User: The target is a DUF6883 domain-containing protein from Desulfobacterales.

Target sequence: MTLGDIVDEIFIDPRKLTHYALNLNSLHGKHKAIVFQKVFNYNQNNHNHLLKQLQNKALKSETFFHSKDKYGSRYTVDIDIEGINKQKGTVRTGWIITKNSNQARLATIYVLKEKK

Starting minibinder: MELFEEIRRLYQEANKLLDQIYKYAPDSEKMFDFIQELSQAEMYIEWEWQRVVADGEVDKEKDERLRRRLQRLLRWLREALREAQEAEARRKSQ

Predicted structure:
């Protein structure tokens, strides 16, 4: 099951990247930003390359259901991401789909540690 | 609400410990593990927050599981911080 089997579109507020996950000065996001830079060479200045991949790949990627209640349903999607210098890795994204919506909104994003 | 507020406090404490460990050992392989575990906890907190603030609804099983996950992470972080401090002390004892 892919995210696209559940919703028709996604929404990613770019500020989740520029002001948080790729922001080395963010109070709670700085460690995520360090990993994004180390693994993929992504930062605030080239964030659009990451954003474009997320927008192109999220609907095609396999999902994991987490929970559903009257506020909506929650899924994780692990997305294969290519870095600026062709580095390969996986990024975990957390999504919420509010009740009666065909749009998944990005809640959380972080780099998964390489395994296997 | 009381259980969820404890969960948020544990998350904040974990962030503080991670900051301290980073000062001593910024490039350690364990830092990646800690960042990933903390990010997973943040994801669960963010997802469940709407339930808690809107209605005060309690999902005791999910909230207890998240609390236990954070408590385990805190034990790891405390041990890692102690190890980093001891390693730094050995380097400075020349």
């Amino acid at each position: 099951m892919t995210l696209g089997d559940i919703v028709d579109e996604i929404f990613i507020d770019p500020r989740k990247l520029t002001h948080y996950a790729l922001n080395l000065n963010s109070l709670h996001g700085k460690h995520k930003a360090i990993v994004f830079q180390k693994v993929f060479n992504y930062n605030q200045n080239n964030h659009n390359h990451l954003l474009k991949q997320l927008q192109n790949k999220a609907l095609k990627s396999e999902t994991f259901f987490h929970s559903k209640d009257k506020y909506g349903s929650r899924y994780t999607v692990d997305i294969d991401i290519e870095g600026i210098n062709k580095q390969k890795g996986t990024v975990r994204t957390g999504w919420i789909i509010t009740k009666n919506s065909n749009q998944a909104r990005l809640a959380t994003i972080y780099v998964l540690k390489e395994k296997k | 609400m009381e259980l969820f507020e404890e969960i948020r406090r544990l998350y904040q404490e974990a962030n503080k410990l991670l900051d301290q460990i980073y000062k001593y050992a910024p490039d350690s392989e364990k830092m990646f593990d800690f960042i990933q575990e903390l990010s997973q906890a943040e994801m669960y907190i963010e997802w469940e927050w709407q339930r808690v603030v809107a209605d005060g609804e309690v999902d005791k099983e999910k909230d207890e599981r998240l609390r236990r996950r954070l408590q385990r992470l805190l034990r790891w972080l405390r041990e890692a911080l102690r190890e980093a401090q001891e390693a730094e002390a050995r380097r400075k004892s020349q």

Reply: All structures and binding outcomes here are predicted from modelled complexes, not measured.

User: True or false: the binder mutant with Leu18Ser and Arg51Trp binds less tightly than the starting design, our reference.

Reply: True, it is predicted to bind far less tightly. In the reference, Leu18 on helix 1 rests against target His31, while Arg51 on helix 2 only grazes target Asp69 and Tyr71. The mutant cannot be placed reliably on the target, so its contacts are unknown, and neither change can be blamed alone.

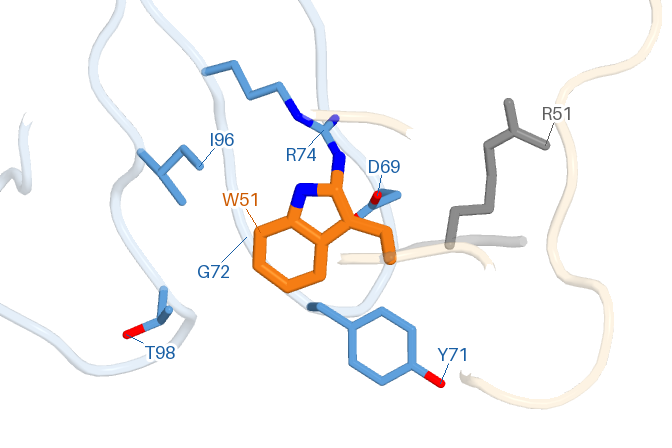
Arg51Trp, with the old side chain gray, the new one orange, and target residues including Asp69, Tyr71 and Arg74 blue. In every panel, a dashed line is a polar contact in that particular model; the text follows the consensus of the predictions, so the two can differ.

User: Does Met43Phe make this binder stickier?

Reply: No, far less sticky in the prediction. Met43 on helix 2 lies against target Thr76 and Thr108. The ring leaves Thr76 and reaches other target strand residues, including His66, Arg74 and Ile96, while binder Gln36 loses its hydrogen bond to the backbone of target Lys113. Flexible methionine may fit these strands without disturbing the rest of the helix.

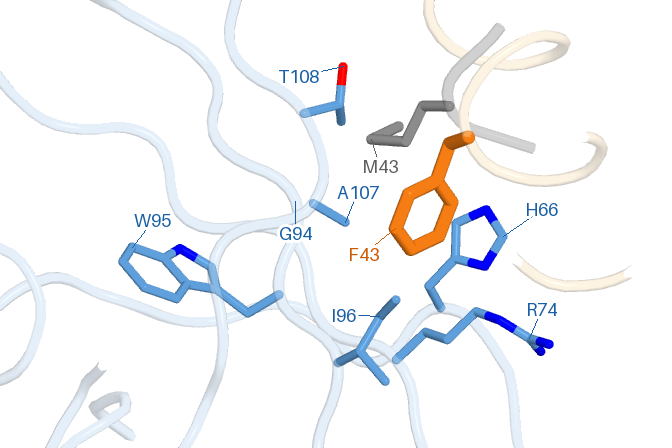
Met43Phe with target His66, Arg74, Ile96 and Thr108.

User: Would you expect Gln36Phe to destabilise the complex?

Reply: Yes, it is likely destabilised. Gln36 on helix 2 touches target Leu112 and hydrogen-bonds to the Lys113 backbone. Phenylalanine trades both for contact with target Tyr110, which apparently does not compensate.

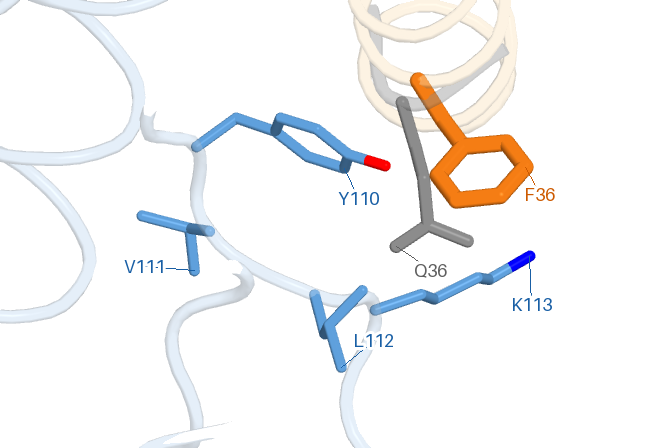
Gln36Phe with target Tyr110, Leu112 and Lys113.

User: Could you check whether Arg51Trp alone gives the target a stronger partner?

Reply: The prediction is a weaker one. Tryptophan settles against target Tyr71, Arg74 and Ile96, where arginine made little contact, but helix 1 loses packing against target His28 and His31, and binder Glu46 loses its hydrogen bond to target Thr108. The double mutant fares worse still, suggesting that Leu18Ser adds its own damage.

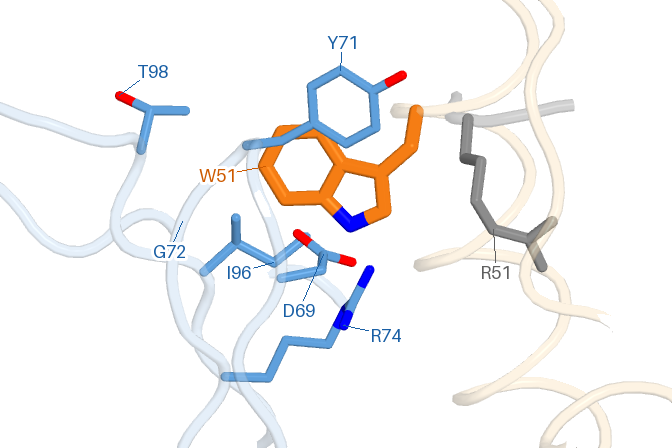
Arg51Trp with target Tyr71, Arg74 and Ile96, the old binder overlaid on the new pose.

User: True or false: the Glu42Gln mutant binds less tightly than the reference.

Reply: False; predicted binding is roughly equal. Glu42 on helix 2 hydrogen-bonds to target Tyr20 and forms a salt bridge with Lys32. Glutamine still touches Tyr20 and hydrogen-bonds to target Lys32 and Thr108, so the charge seems dispensable. Neutral changes like this are not carried forward.

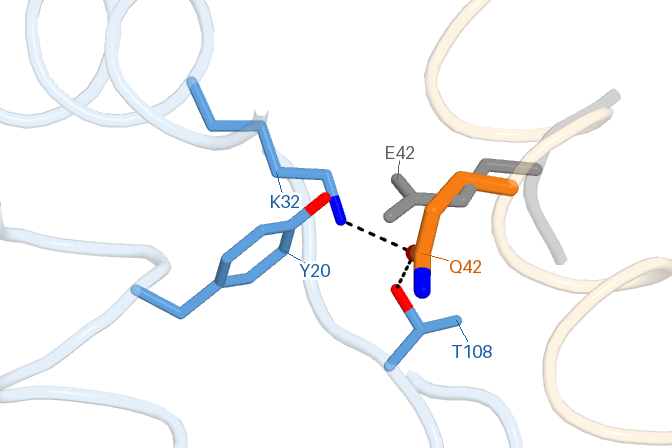
Glu42Gln with target Tyr20, Lys32 and Thr108.

User: Does Asp55Trp make the binder stickier?

Reply: No, it is modelled as about equally sticky. Asp55, in a loop, has a salt bridge to target Lys70 and a hydrogen bond to Tyr71. Tryptophan leans on both instead, and binder Glu57 takes up a salt bridge with Lys70, perhaps balancing the exchange.

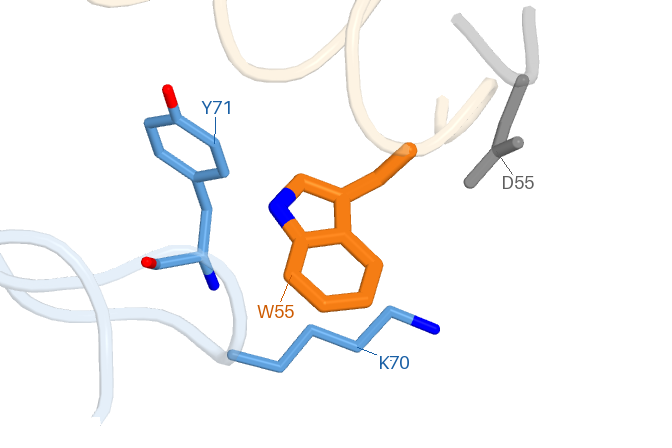
Asp55Trp with target Lys70 and Tyr71, the old binder overlaid on the new pose.

User: Would you expect Leu18Tyr with Glu29Arg to destabilise the complex?

Reply: Yes, lower stability is predicted. Tyrosine touches target His31 as leucine does, but binder Asp19 and Tyr22 lose their contacts with that histidine. In a binder loop, Glu29 only brushes target Lys113, and arginine finds no lasting partner. Crowding around His31 is plausible, though the changes are not separated.

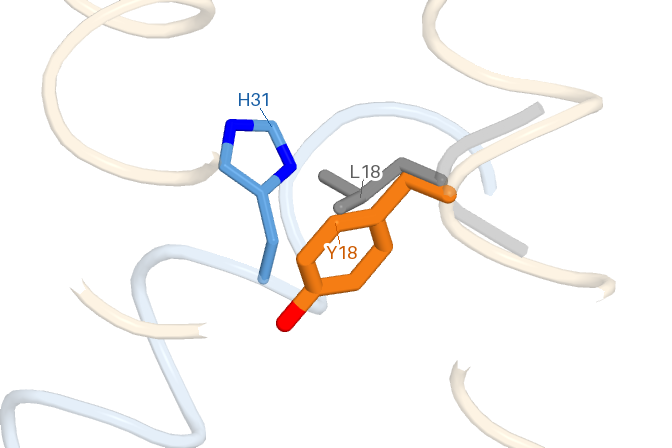
Leu18Tyr with target His31.

User: Could you check whether Asp33Thr with Met43Trp makes a stronger partner?

Reply: It makes a weaker one, by prediction. Threonine gives up the salt bridge from Asp33 on helix 2 to target Lys113. Tryptophan spreads over the target strands, including Arg74, Trp95 and Ile96, while binder Gln36 loses its hydrogen bond to the target backbone. That echoes Met43Phe, although either change could contribute here.

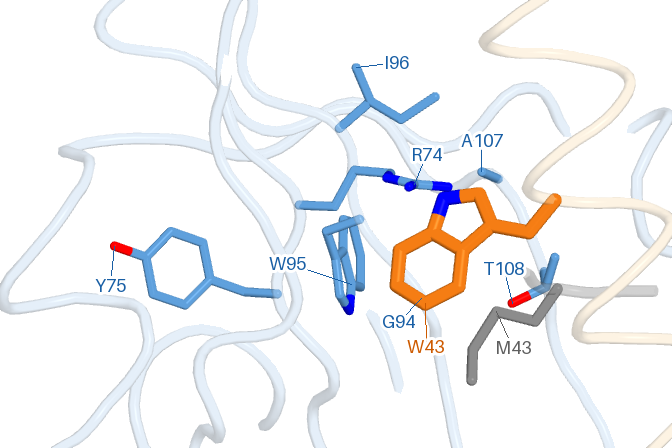
Met43Trp with target Arg74, Trp95, Ile96 and Thr108.

User: True or false: the Glu48Arg mutant binds less tightly than the reference.

Reply: True, its computed binding is weaker. Glu48 on helix 2 hardly reaches target His66, and arginine makes no persistent contact. Binder Tyr44 loses its packing against His66, but the contacts offer no clear explanation.

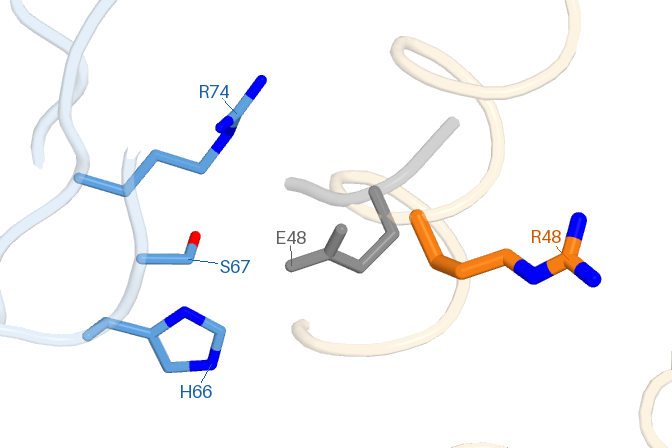
Glu48Arg with target His66, Ser67 and Arg74.

User: Does Tyr44Trp make the binder stickier?

Reply: No, it is expected to be about equally sticky. Either ring on helix 2 sits against target His66, so the larger one seems to add little.

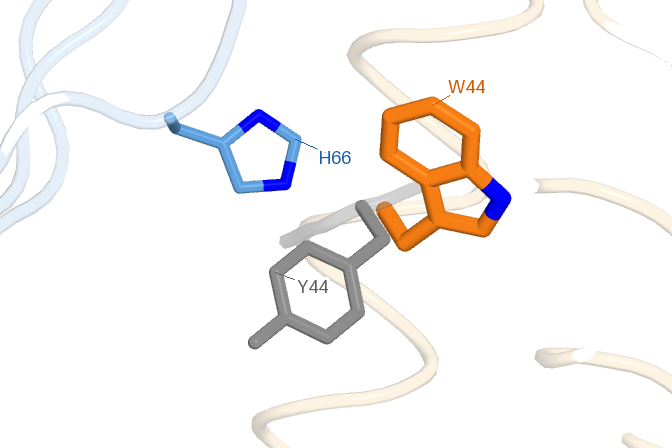
Tyr44Trp with target His66.

User: Would you expect Ile35Lys with Met43Gln to destabilise the complex?

Reply: Yes, it is likely greatly destabilised, and no dependable bound arrangement emerges. In the reference, Ile35 on helix 2 meets target His31 and Val35, and Met43 covers target Thr76 and Thr108. Burying charged or polar groups there is probably costly, but each change's share is unknown.

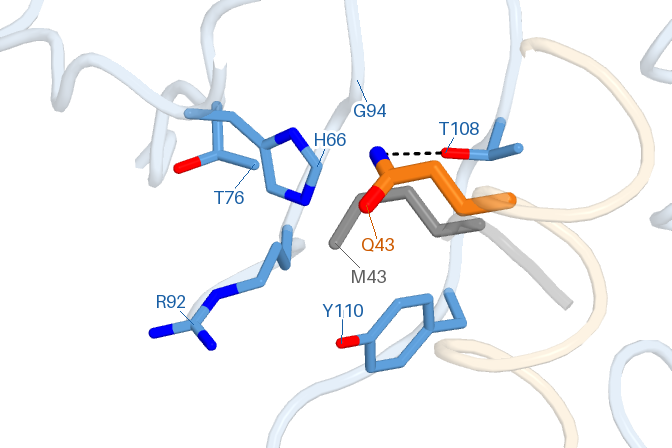
Met43Gln with target Thr76, Thr108 and Tyr110.

User: Could you check whether Glu42Lys gives the target a stronger partner?

Reply: The prediction is an equivalent one. Lysine drops the bonds to target Tyr20 and Lys32 and merely skims His28. Those bonds may be worth little overall, or new contacts from binder Ala54 and Asp55 to target Asp69 may offset them.

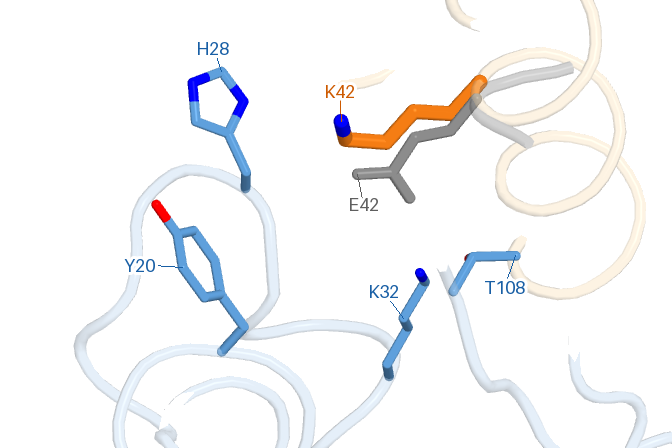
Glu42Lys with target Tyr20, His28 and Lys32.

User: True or false: the Gln40Leu mutant binds less tightly than the reference.

Reply: False; modelled binding is about the same. Gln40 on helix 2 rests on target Tyr110, which leucine scarcely reaches. Binder Gln36 picks up contact with that ring, possibly covering the loss.

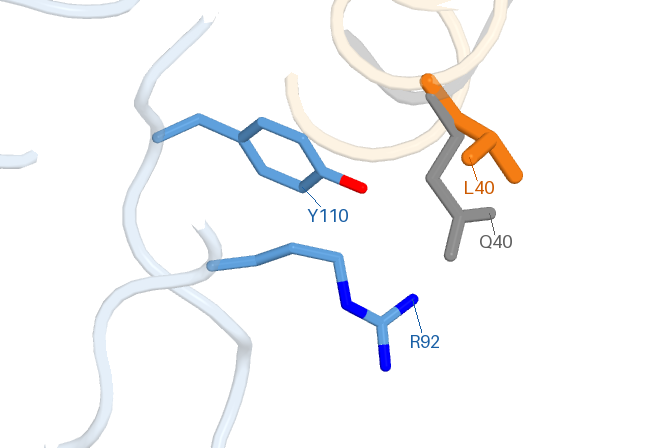
Gln40Leu with target Arg92 and Tyr110.

User: Does Leu38Tyr make the binder stickier?

Reply: Yes, it is predicted to be stickier, and this mutant becomes the reference. Leu38 on helix 2 has no lasting target contact, whereas tyrosine hydrogen-bonds to target His28 and lies against His31. Binder Asn15 and Tyr22 replace Asp19 in hydrogen-bonding to His31. A ring tipped with a hydroxyl seems to suit these histidines, even though binder Glu46 loses its contacts with target Lys16 and Ala107.

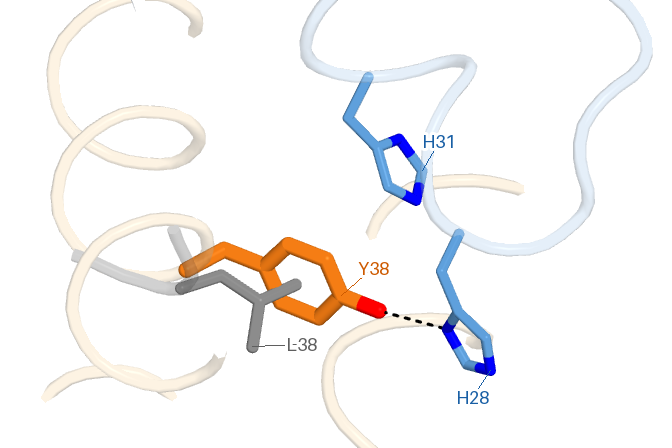
Leu38Tyr with target His28 and His31.

User: Would you expect Leu18Gln with Phe32Gln to destabilise the new reference complex?

Reply: Yes, a large loss of stability is predicted. Gln18 still touches target His31. Phe32 on helix 2, however, nestles among target Val35, Val39, Val111, Leu112 and Lys113, and glutamine keeps only Lys113. Uncovering that hydrophobic patch is a likely cause, though neither change is tested alone.

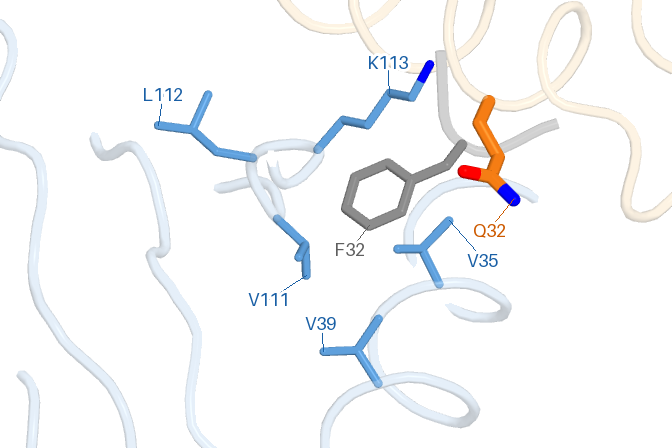
Phe32Gln with target Val35, Val39, Val111, Leu112 and Lys113.

User: Could you check whether Glu46Ile with Gln85Lys makes a stronger partner than the reference?

Reply: Yes, a stronger one is predicted, and both changes are kept. Glu46 on helix 2 has no stable partner in the reference, while isoleucine sits against target Thr108, and binder Met43 and Trp47 gain packing on the target strands. Position 85 on helix 3 makes no lasting contact either way, so isoleucine is the likelier contributor, though that is not isolated.

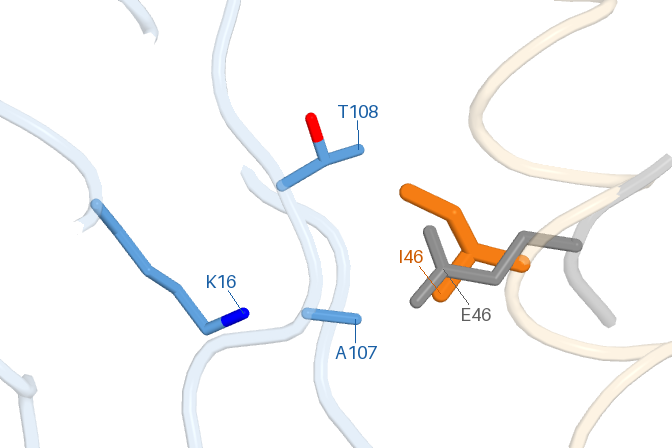
Glu46Ile with target Lys16, Ala107 and Thr108.

User: Which design is best overall?

Reply: The one carrying Leu38Tyr, Glu46Ile and Gln85Lys, which has a confidently modelled interface and is predicted to bind far better than the start.

Final sequence: MELFEEIRRLYQEANKLLDQIYKYAPDSEKMFDFIQEYSQAEMYIIWEWQRVVADGEVDKEKDERLRRRLQRLLRWLREALREAKEAEARRKSQ

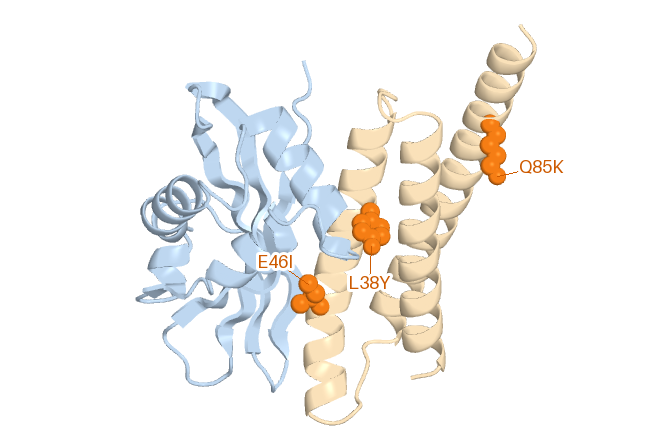
The final complex, with the target pale blue, the binder pale orange and the changed side chains as orange spheres.

User: What does this target want from a binder?

Reply: The predictions favor hydrophobic side chains along helix 2: Phe32 and Ile35 at the target's valine-rich patch, and flexible Met43 with, probably, Ile46 against target Thr108. Binder Trp47 covers the neighbouring strands, though it is never varied. They also favor well-placed hydrogen bonds, from Gln36 to the target Lys113 backbone and from Tyr38 to target His28, with binder Asn15, Leu18 and Tyr22 surrounding target His31.

Binder positions 40, 42, 44 and 55 tolerate the changes tried without benefit. The predictions argue against aromatic rings at 36, 43 and 51, arginine at 48 and, on the evidence of paired changes, polar replacements at 18, 32, 35 and 43. A bigger side chain that touches more of the target can still weaken predicted binding, so contacts elsewhere need watching too.